Designing a minibinder against a sigma-70 region 4 protein

The starting design is a 63-residue helical minibinder, set against an RNA polymerase sigma factor 70 region 4 type 2 domain-containing protein from Planctomycetota. All structures here are computed, so every effect on binding is a prediction and not a measurement.

Target sequence: MDNAENANERTLGRYRDYLLVLARLHLGARLRTKLDASDIVQQTILQAHTHQAQFRGATEAEWLGWLRVILANTLAGVVREFETAARDLSRERSLEAALEQSSARLECLLAADQSSPSGGAVRGEELLSLARALSRLPDDQRLVVELHYLKVLPVADVAAHVGRTRPAVVGLLFRGLKKLRELLREPEEGAA

Starting binder: MSDSEEKVAELIAEIRELYKEAKKTGDENEKARLYFRAFLALLRLIDVLDDDTGEQIAAELLA

Predicted starting complex, target first:
Amino acid sequence: MDNAENANERTLGRYRDYLLVLARLHLGARLRTKLDASDIVQQTILQAHTHQAQFRGATEAEWLGWLRVILANTLAGVVREFETAARDLSRERSLEAALEQSSARLECLLAADQSSPSGGAVRGEELLSLARALSRLPDDQRLVVELHYLKVLPVADVAAHVGRTRPAVVGLLFRGLKKLRELLREPEEGAA
Amino acid sequence: MSDSEEKVAELIAEIRELYKEAKKTGDENEKARLYFRAFLALLRLIDVLDDDTGEQIAAELLA
């Protein structure tokens, strides 16, 4: 096995969209005007690459959890820098929990068509596919889907956030959900 | 009323109730669960209706 083709190094890029969804959800509005969520993800991937020999887990779920910890630390550092705030370990722990909750909500969307509870058995590949599908939505559709279903904002609050009417937001949600379903359809049944 | 029209009416009633319950709860986890259940019903509604009709109905439900 060639060391230069370490599976962990090769798979780091495959987590970009997953980390990007999470970063977008937790990068506050003030910081979003000064920073791009993709810059946060790039720093997270770099840190993960630099420190991946320290990862001690065995499962994809443990690997995703480790990446979320790195993302939380990166986000906390950015918040500290822009708010001129002292280091706050409580904030770092709160971000870790919030990222885990957002990741769990992504898993809930995947399990929506299944008759049985997933019980945390959702494979990492399905989660990455959903994140990739979200990244392929038109920006306005993606934003309202993320705010409503992953941030749990009522439609009225989503409308205020994006500067649109409530019916316009619902139209964006409807088209976004339809597009997501199309992007997630399994190729084996696509001929039918 | 046809079977298709009955299914649409059932889905609409389900989505309406789920969002009504979501407005009442202050628990974010319960609200998220209700939104996800409404998500399932909306996807089934999208499968049955054309885009314009579906968007119009969804706009009425979520107003």

The binder's second helix lies across a mostly helical site, with Y35, F36, F39 and L43 covering a patch that includes target L109, H148, Y149, V152 and L177. Its third helix runs past target P167, V170 and F174. Binder E28, D47, D51 and E55 form salt bridges with target R105, R181, K178 and R175, respectively. Each variant is compared with its parent, the best design up to that point.

1. Problem: What follows from D to E at position 51 with G to A at position 54? Solution: The pair is predicted to be tolerated, and the parent stays. In helix 3, the longer E51 keeps the salt bridge to target K178, while A54 adds a methyl group against target F174, which glycine only grazes. That extra contact brings no net gain.

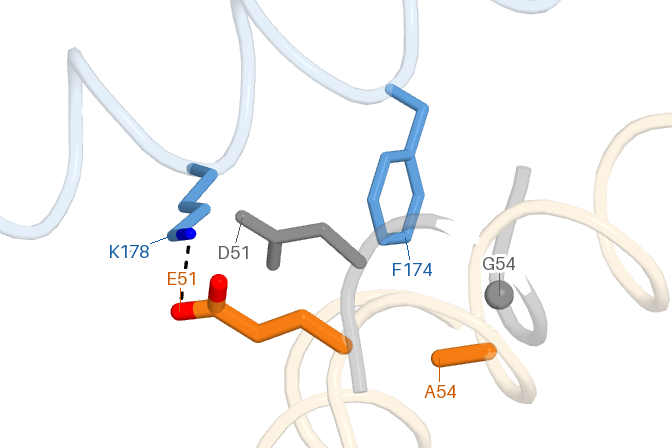
Substitutions at binder positions 51 and 54 near target F174 and K178, with old side chains gray, new ones orange and target residues blue. Here and below, any dashes link polar atoms that lie close in one sampled model; the discussion ignores those that don't recur across predictions.

2. Problem: How does E to F at position 28 fare? Solution: It scores level with the parent and is not kept. This helix 2 residue trades its salt bridge with target R105 for packing against R105 and V152. Binder Y19 gains a hydrogen bond and N29 loses one, so gains and losses may cancel.

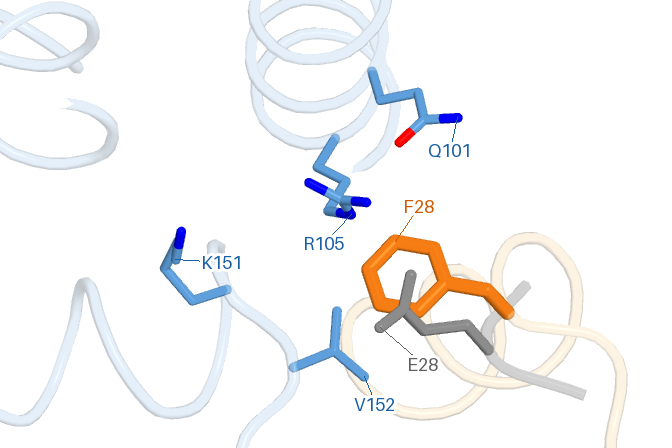
E to F at position 28, with target Q101, R105, K151 and V152.

3. Problem: What does A to W at position 58 do? Solution: The substitution is computed to be neutral, leaving the parent in place. The large ring rests on target V170 and F174, which alanine scarcely reaches from helix 3. Binder L43 loses contact with target L177, perhaps offsetting this.

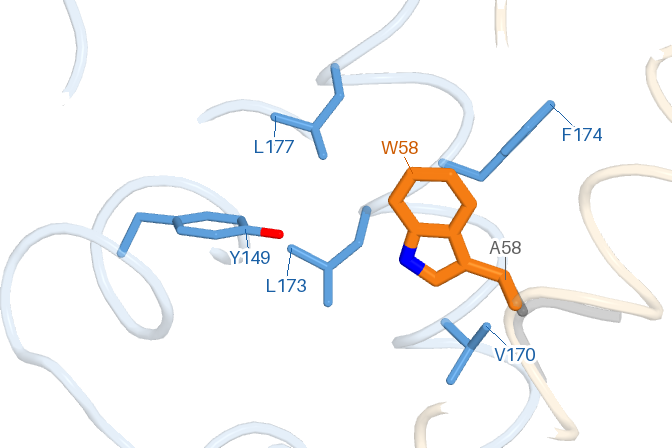
A to W at position 58, near target V170 and F174.

4. Problem: What about K to R at position 31 with E to R at position 55? Solution: The variant scores about the same and is set aside. In helix 2, R31 still touches target V152 and adds a hydrogen bond to its backbone. In helix 3, R55 stays on target F174 but gives up the salt bridge to R175. One substitution may mask the other.

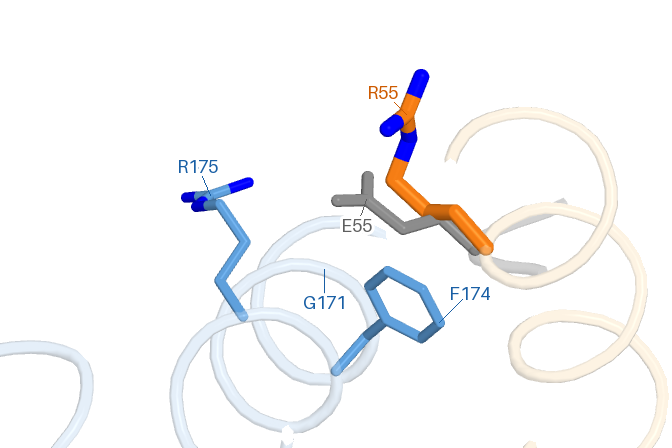
E to R at position 55, with target G171, F174 and R175.

5. Problem: How does the complex respond to Y to Q at position 35? Solution: This is predicted to destabilize it, so Y35 remains. From helix 2, the tyrosine covers target H148, Y149 and V152. Glutamine packs only against Y149, and its new hydrogen bond to the H148 backbone apparently cannot replace the ring's broad surface.

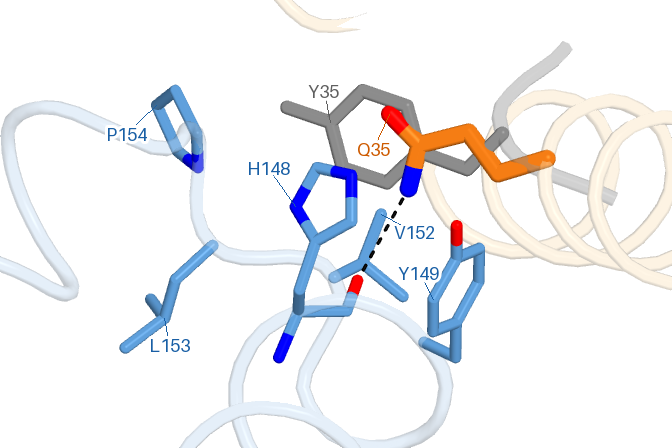
Y to Q at position 35, near target H148, Y149 and V152.

6. Problem: What is the effect of A to R at position 32? Solution: The variant scores below the parent and is dropped. Both side chains meet target V152 from helix 2, but binder Y19 now loses target H148, and binder N29 loses its hydrogen bond to target Q101. A long, positive side chain near target R105 may unsettle its neighbors.

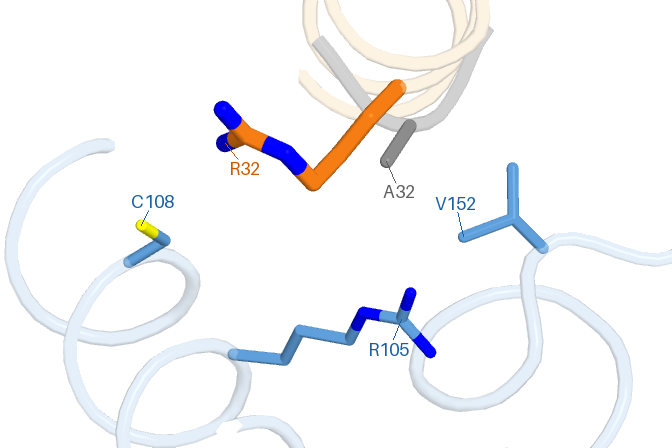
A to R at position 32, with target R105, C108 and V152.

7. Problem: What happens with F to D at position 39? Solution: It is predicted to be severely damaging and is discarded. F39, midway along helix 2, sits against target L109, Y149 and L177. With aspartate, no reliable binding arrangement emerges, probably because burying a charge on this hydrophobic patch is costly.

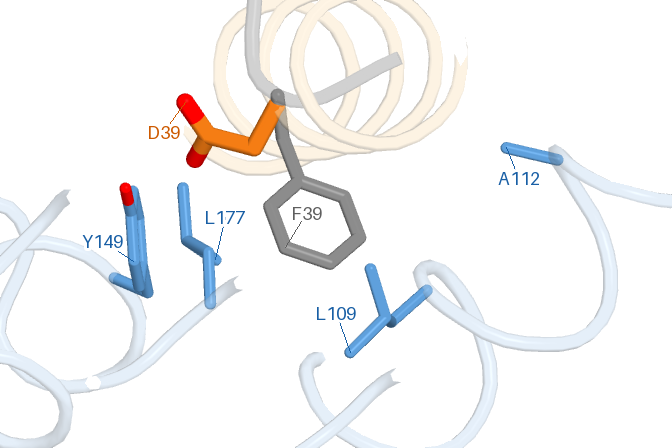
F to D at position 39, with target L109, A112, Y149 and L177.

8. Problem: How do G to L at position 54 and A to Y at position 59 fare together? Solution: The pair is computed to be unfavorable, and the parent stands. L54 reaches target F174, but Y59 makes no lasting contact, whereas A59 nestles against target P167 and V170. Binder Y19, Y35 and D51 also lose packing. The added bulk may displace helix 3, though neither substitution is isolated.

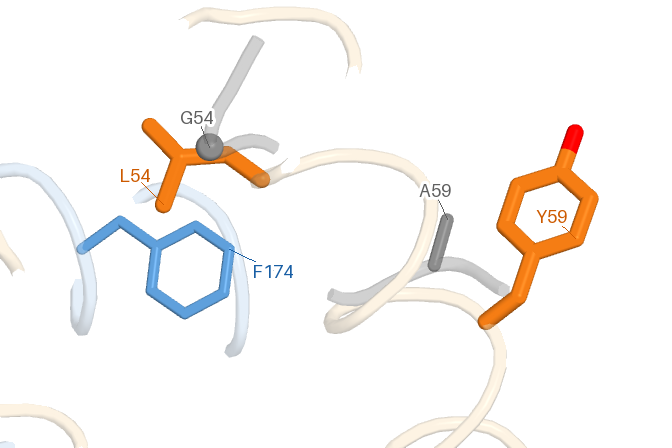
G to L at 54 and A to Y at 59 near target F174, with the old binder overlaid on the new pose.

9. Problem: What comes of A to E at position 58 with L to Y at position 62? Solution: This helix 3 variant scores below the parent and is not retained. E58 only brushes target F174, and Y62 meets target V170 as leucine does. Binder L43 gains contact with target K178, but contacts to target Q101 and C108 disappear. More polar side chains may suit this nonpolar stretch poorly.

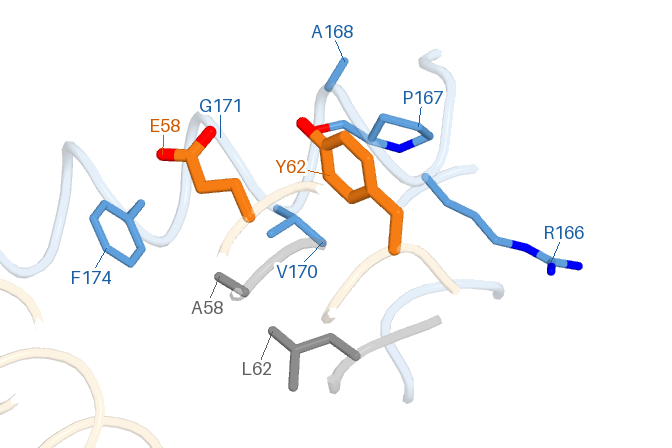
A to E at 58 and L to Y at 62 near target V170 and F174, with the old binder overlaid on the new pose.

10. Problem: What results from L to Y at position 18 with F to M at position 39? Solution: The pair is predicted to stabilize the complex and becomes the parent. Position 18, in helix 1, has no persistent target contact either way. M39 keeps phenylalanine's partners, target L109, Y149 and L177. Flexible, nonpolar methionine may fit them more closely, but the credit cannot be divided.

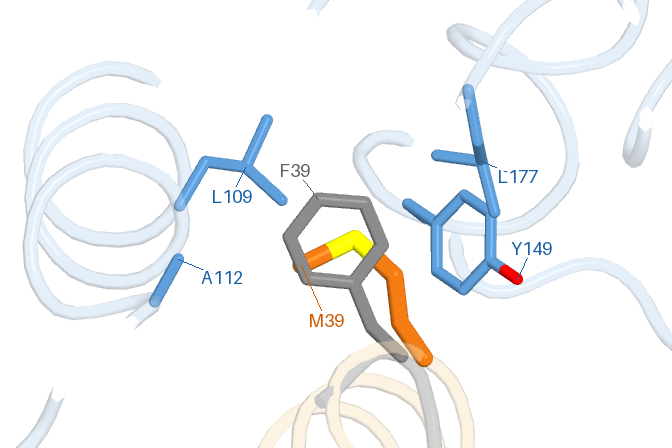
F to M at position 39, with target L109, A112, Y149 and L177.

11. Problem: How does A to S at position 32 compare? Solution: It scores above the parent and is carried forward. Serine touches target R105 and V152, as alanine does in this parent, so the contacts do not explain the gain. Together with variant 6, this suggests room for a small polar group but not a long, charged one.

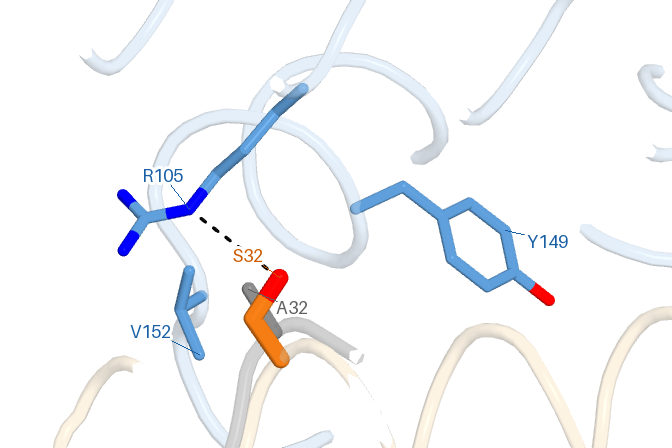
A to S at position 32, with target R105, Y149 and V152.

12. Problem: What does D to E at position 51 do alone? Solution: It is computed to be strongly unfavorable, so D51 stays. The salt bridge to target K178 survives, but both E51 and binder I46 stop packing against that lysine, and binder E55 leaves target G171. Variant 1 tolerates E51 alongside A54 in an earlier parent, so the cost of the extra length seems to depend on context.

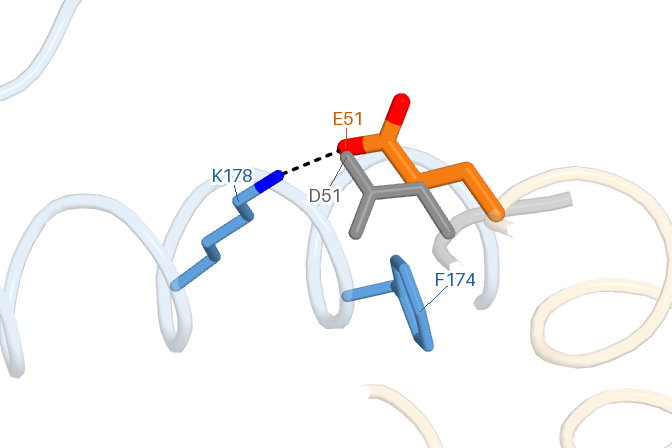
D to E at position 51, with target F174 and K178.

13. Problem: What follows from R to V at position 33? Solution: The substitution is predicted to be damaging and is left out. Neither residue holds a target contact from this helix 2 position. Farther off, binder E55 gains packing on target R175 and binder A59 loses target P167. The cause is unclear, although valine generally favors helices less than arginine does.

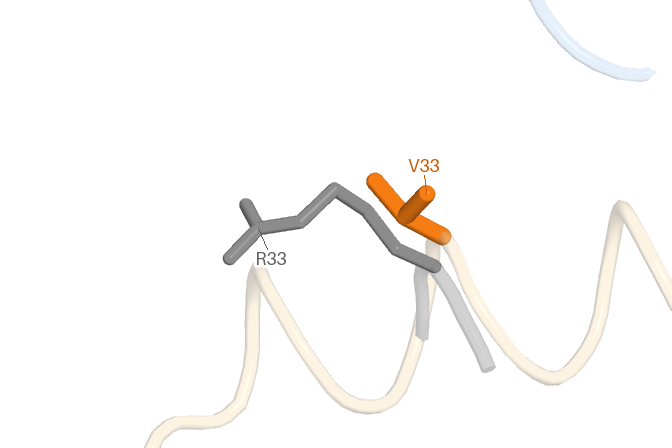
R to V at position 33, with no target residue close enough to draw.

14. Problem: How does L to N at position 43 fare? Solution: It is predicted to be tolerated, without displacing the parent. Asparagine loses target L177 but keeps the packing and backbone hydrogen bond with target R181. A backbone bond needs no particular side chain, which may explain the latitude at this helix 2 position.

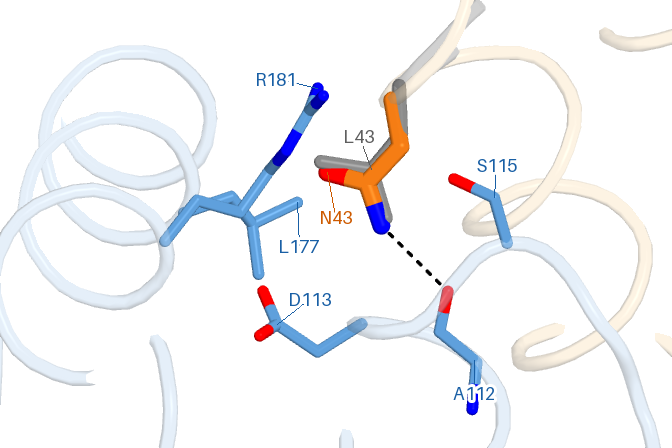
L to N at position 43, near target L177 and R181.

15. Problem: What is the effect of I to M at position 46? Solution: It is predicted to be advantageous, giving a new parent. Late in helix 2, both residues lie against target F174 and K178, and binder A63 now also packs against target R166. Unbranched methionine may settle more easily along the ring and the lysine's hydrocarbon stem.

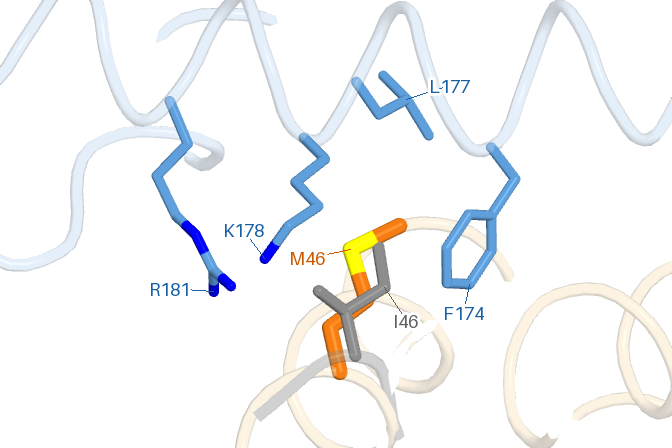
I to M at position 46, with target F174, L177, K178 and R181.

16. Problem: What happens with E to P at position 28? Solution: The variant scores on a par with the parent, which is retained. Proline gives up the salt bridge to target R105 and only skims R105 and V152. As in variant 2, that bridge appears dispensable, and proline is often accommodated at the start of a helix.

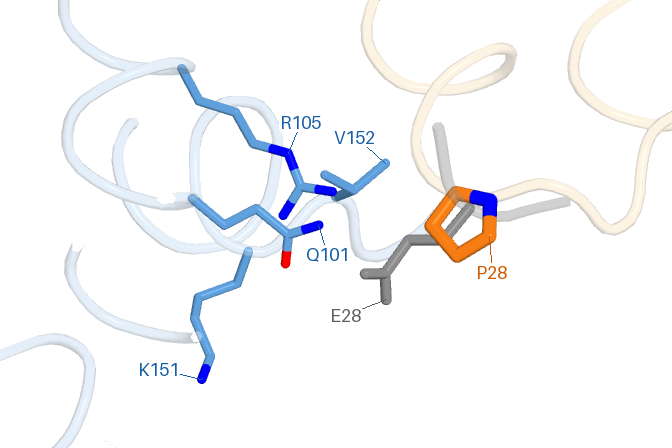
E to P at position 28, with target Q101, R105, K151 and V152.

17. Problem: What comes of Y to D at position 35 with A to R at position 59? Solution: The pair scores far below the parent and is dropped. Y35 covers target H148, Y149 and V152 and A59 touches target P167, whereas the variant has no dependable pose. Losing the ring is a plausible cause, given variant 5, but a bulky arginine may also contribute.

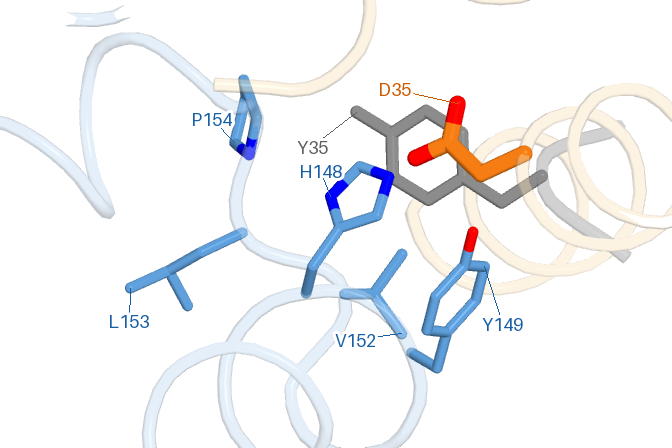
Y to D at position 35 near target H148, Y149 and V152, with the variant overlaid on the earlier design's pose.

The best design overall is variant 15, which carries Y18, S32, M39 and M46. It scores far above the starting design, and its interface is predicted with confidence.

Final binder: MSDSEEKVAELIAEIREYYKEAKKTGDENEKSRLYFRAMLALLRLMDVLDDDTGEQIAAELLA

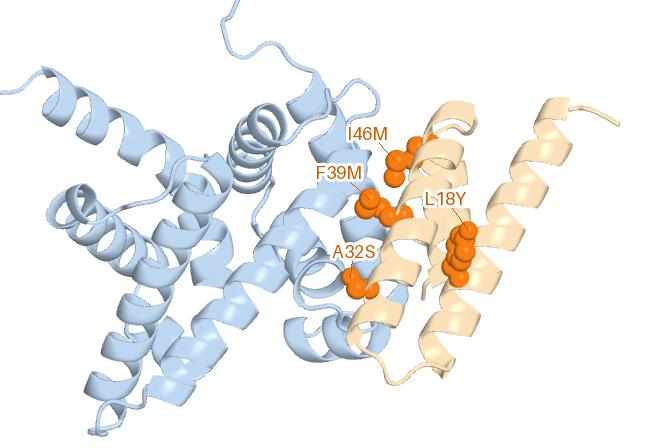
The final complex, with the target pale blue, the binder pale orange and side chains that differ from the start as orange spheres.

For this target, the predictions favor a hydrophobic core along binder helix 2: an aromatic ring at 35 over target H148, Y149 and V152, a nonpolar residue such as methionine at 39 against L109, Y149 and L177, and methionine at 46 against F174 and K178. They also favor a small residue, especially serine, at binder position 32, and keeping R33 and the short acidic D51 beside target K178. Positions 28 and 43 are more forgiving, while extra packing from 54 or 58 shows no net benefit.

The predictions argue against a charge at 39, losing the ring at 35 and arginine at 32. Bulk at 59 is also suspect, though it appears only alongside other substitutions.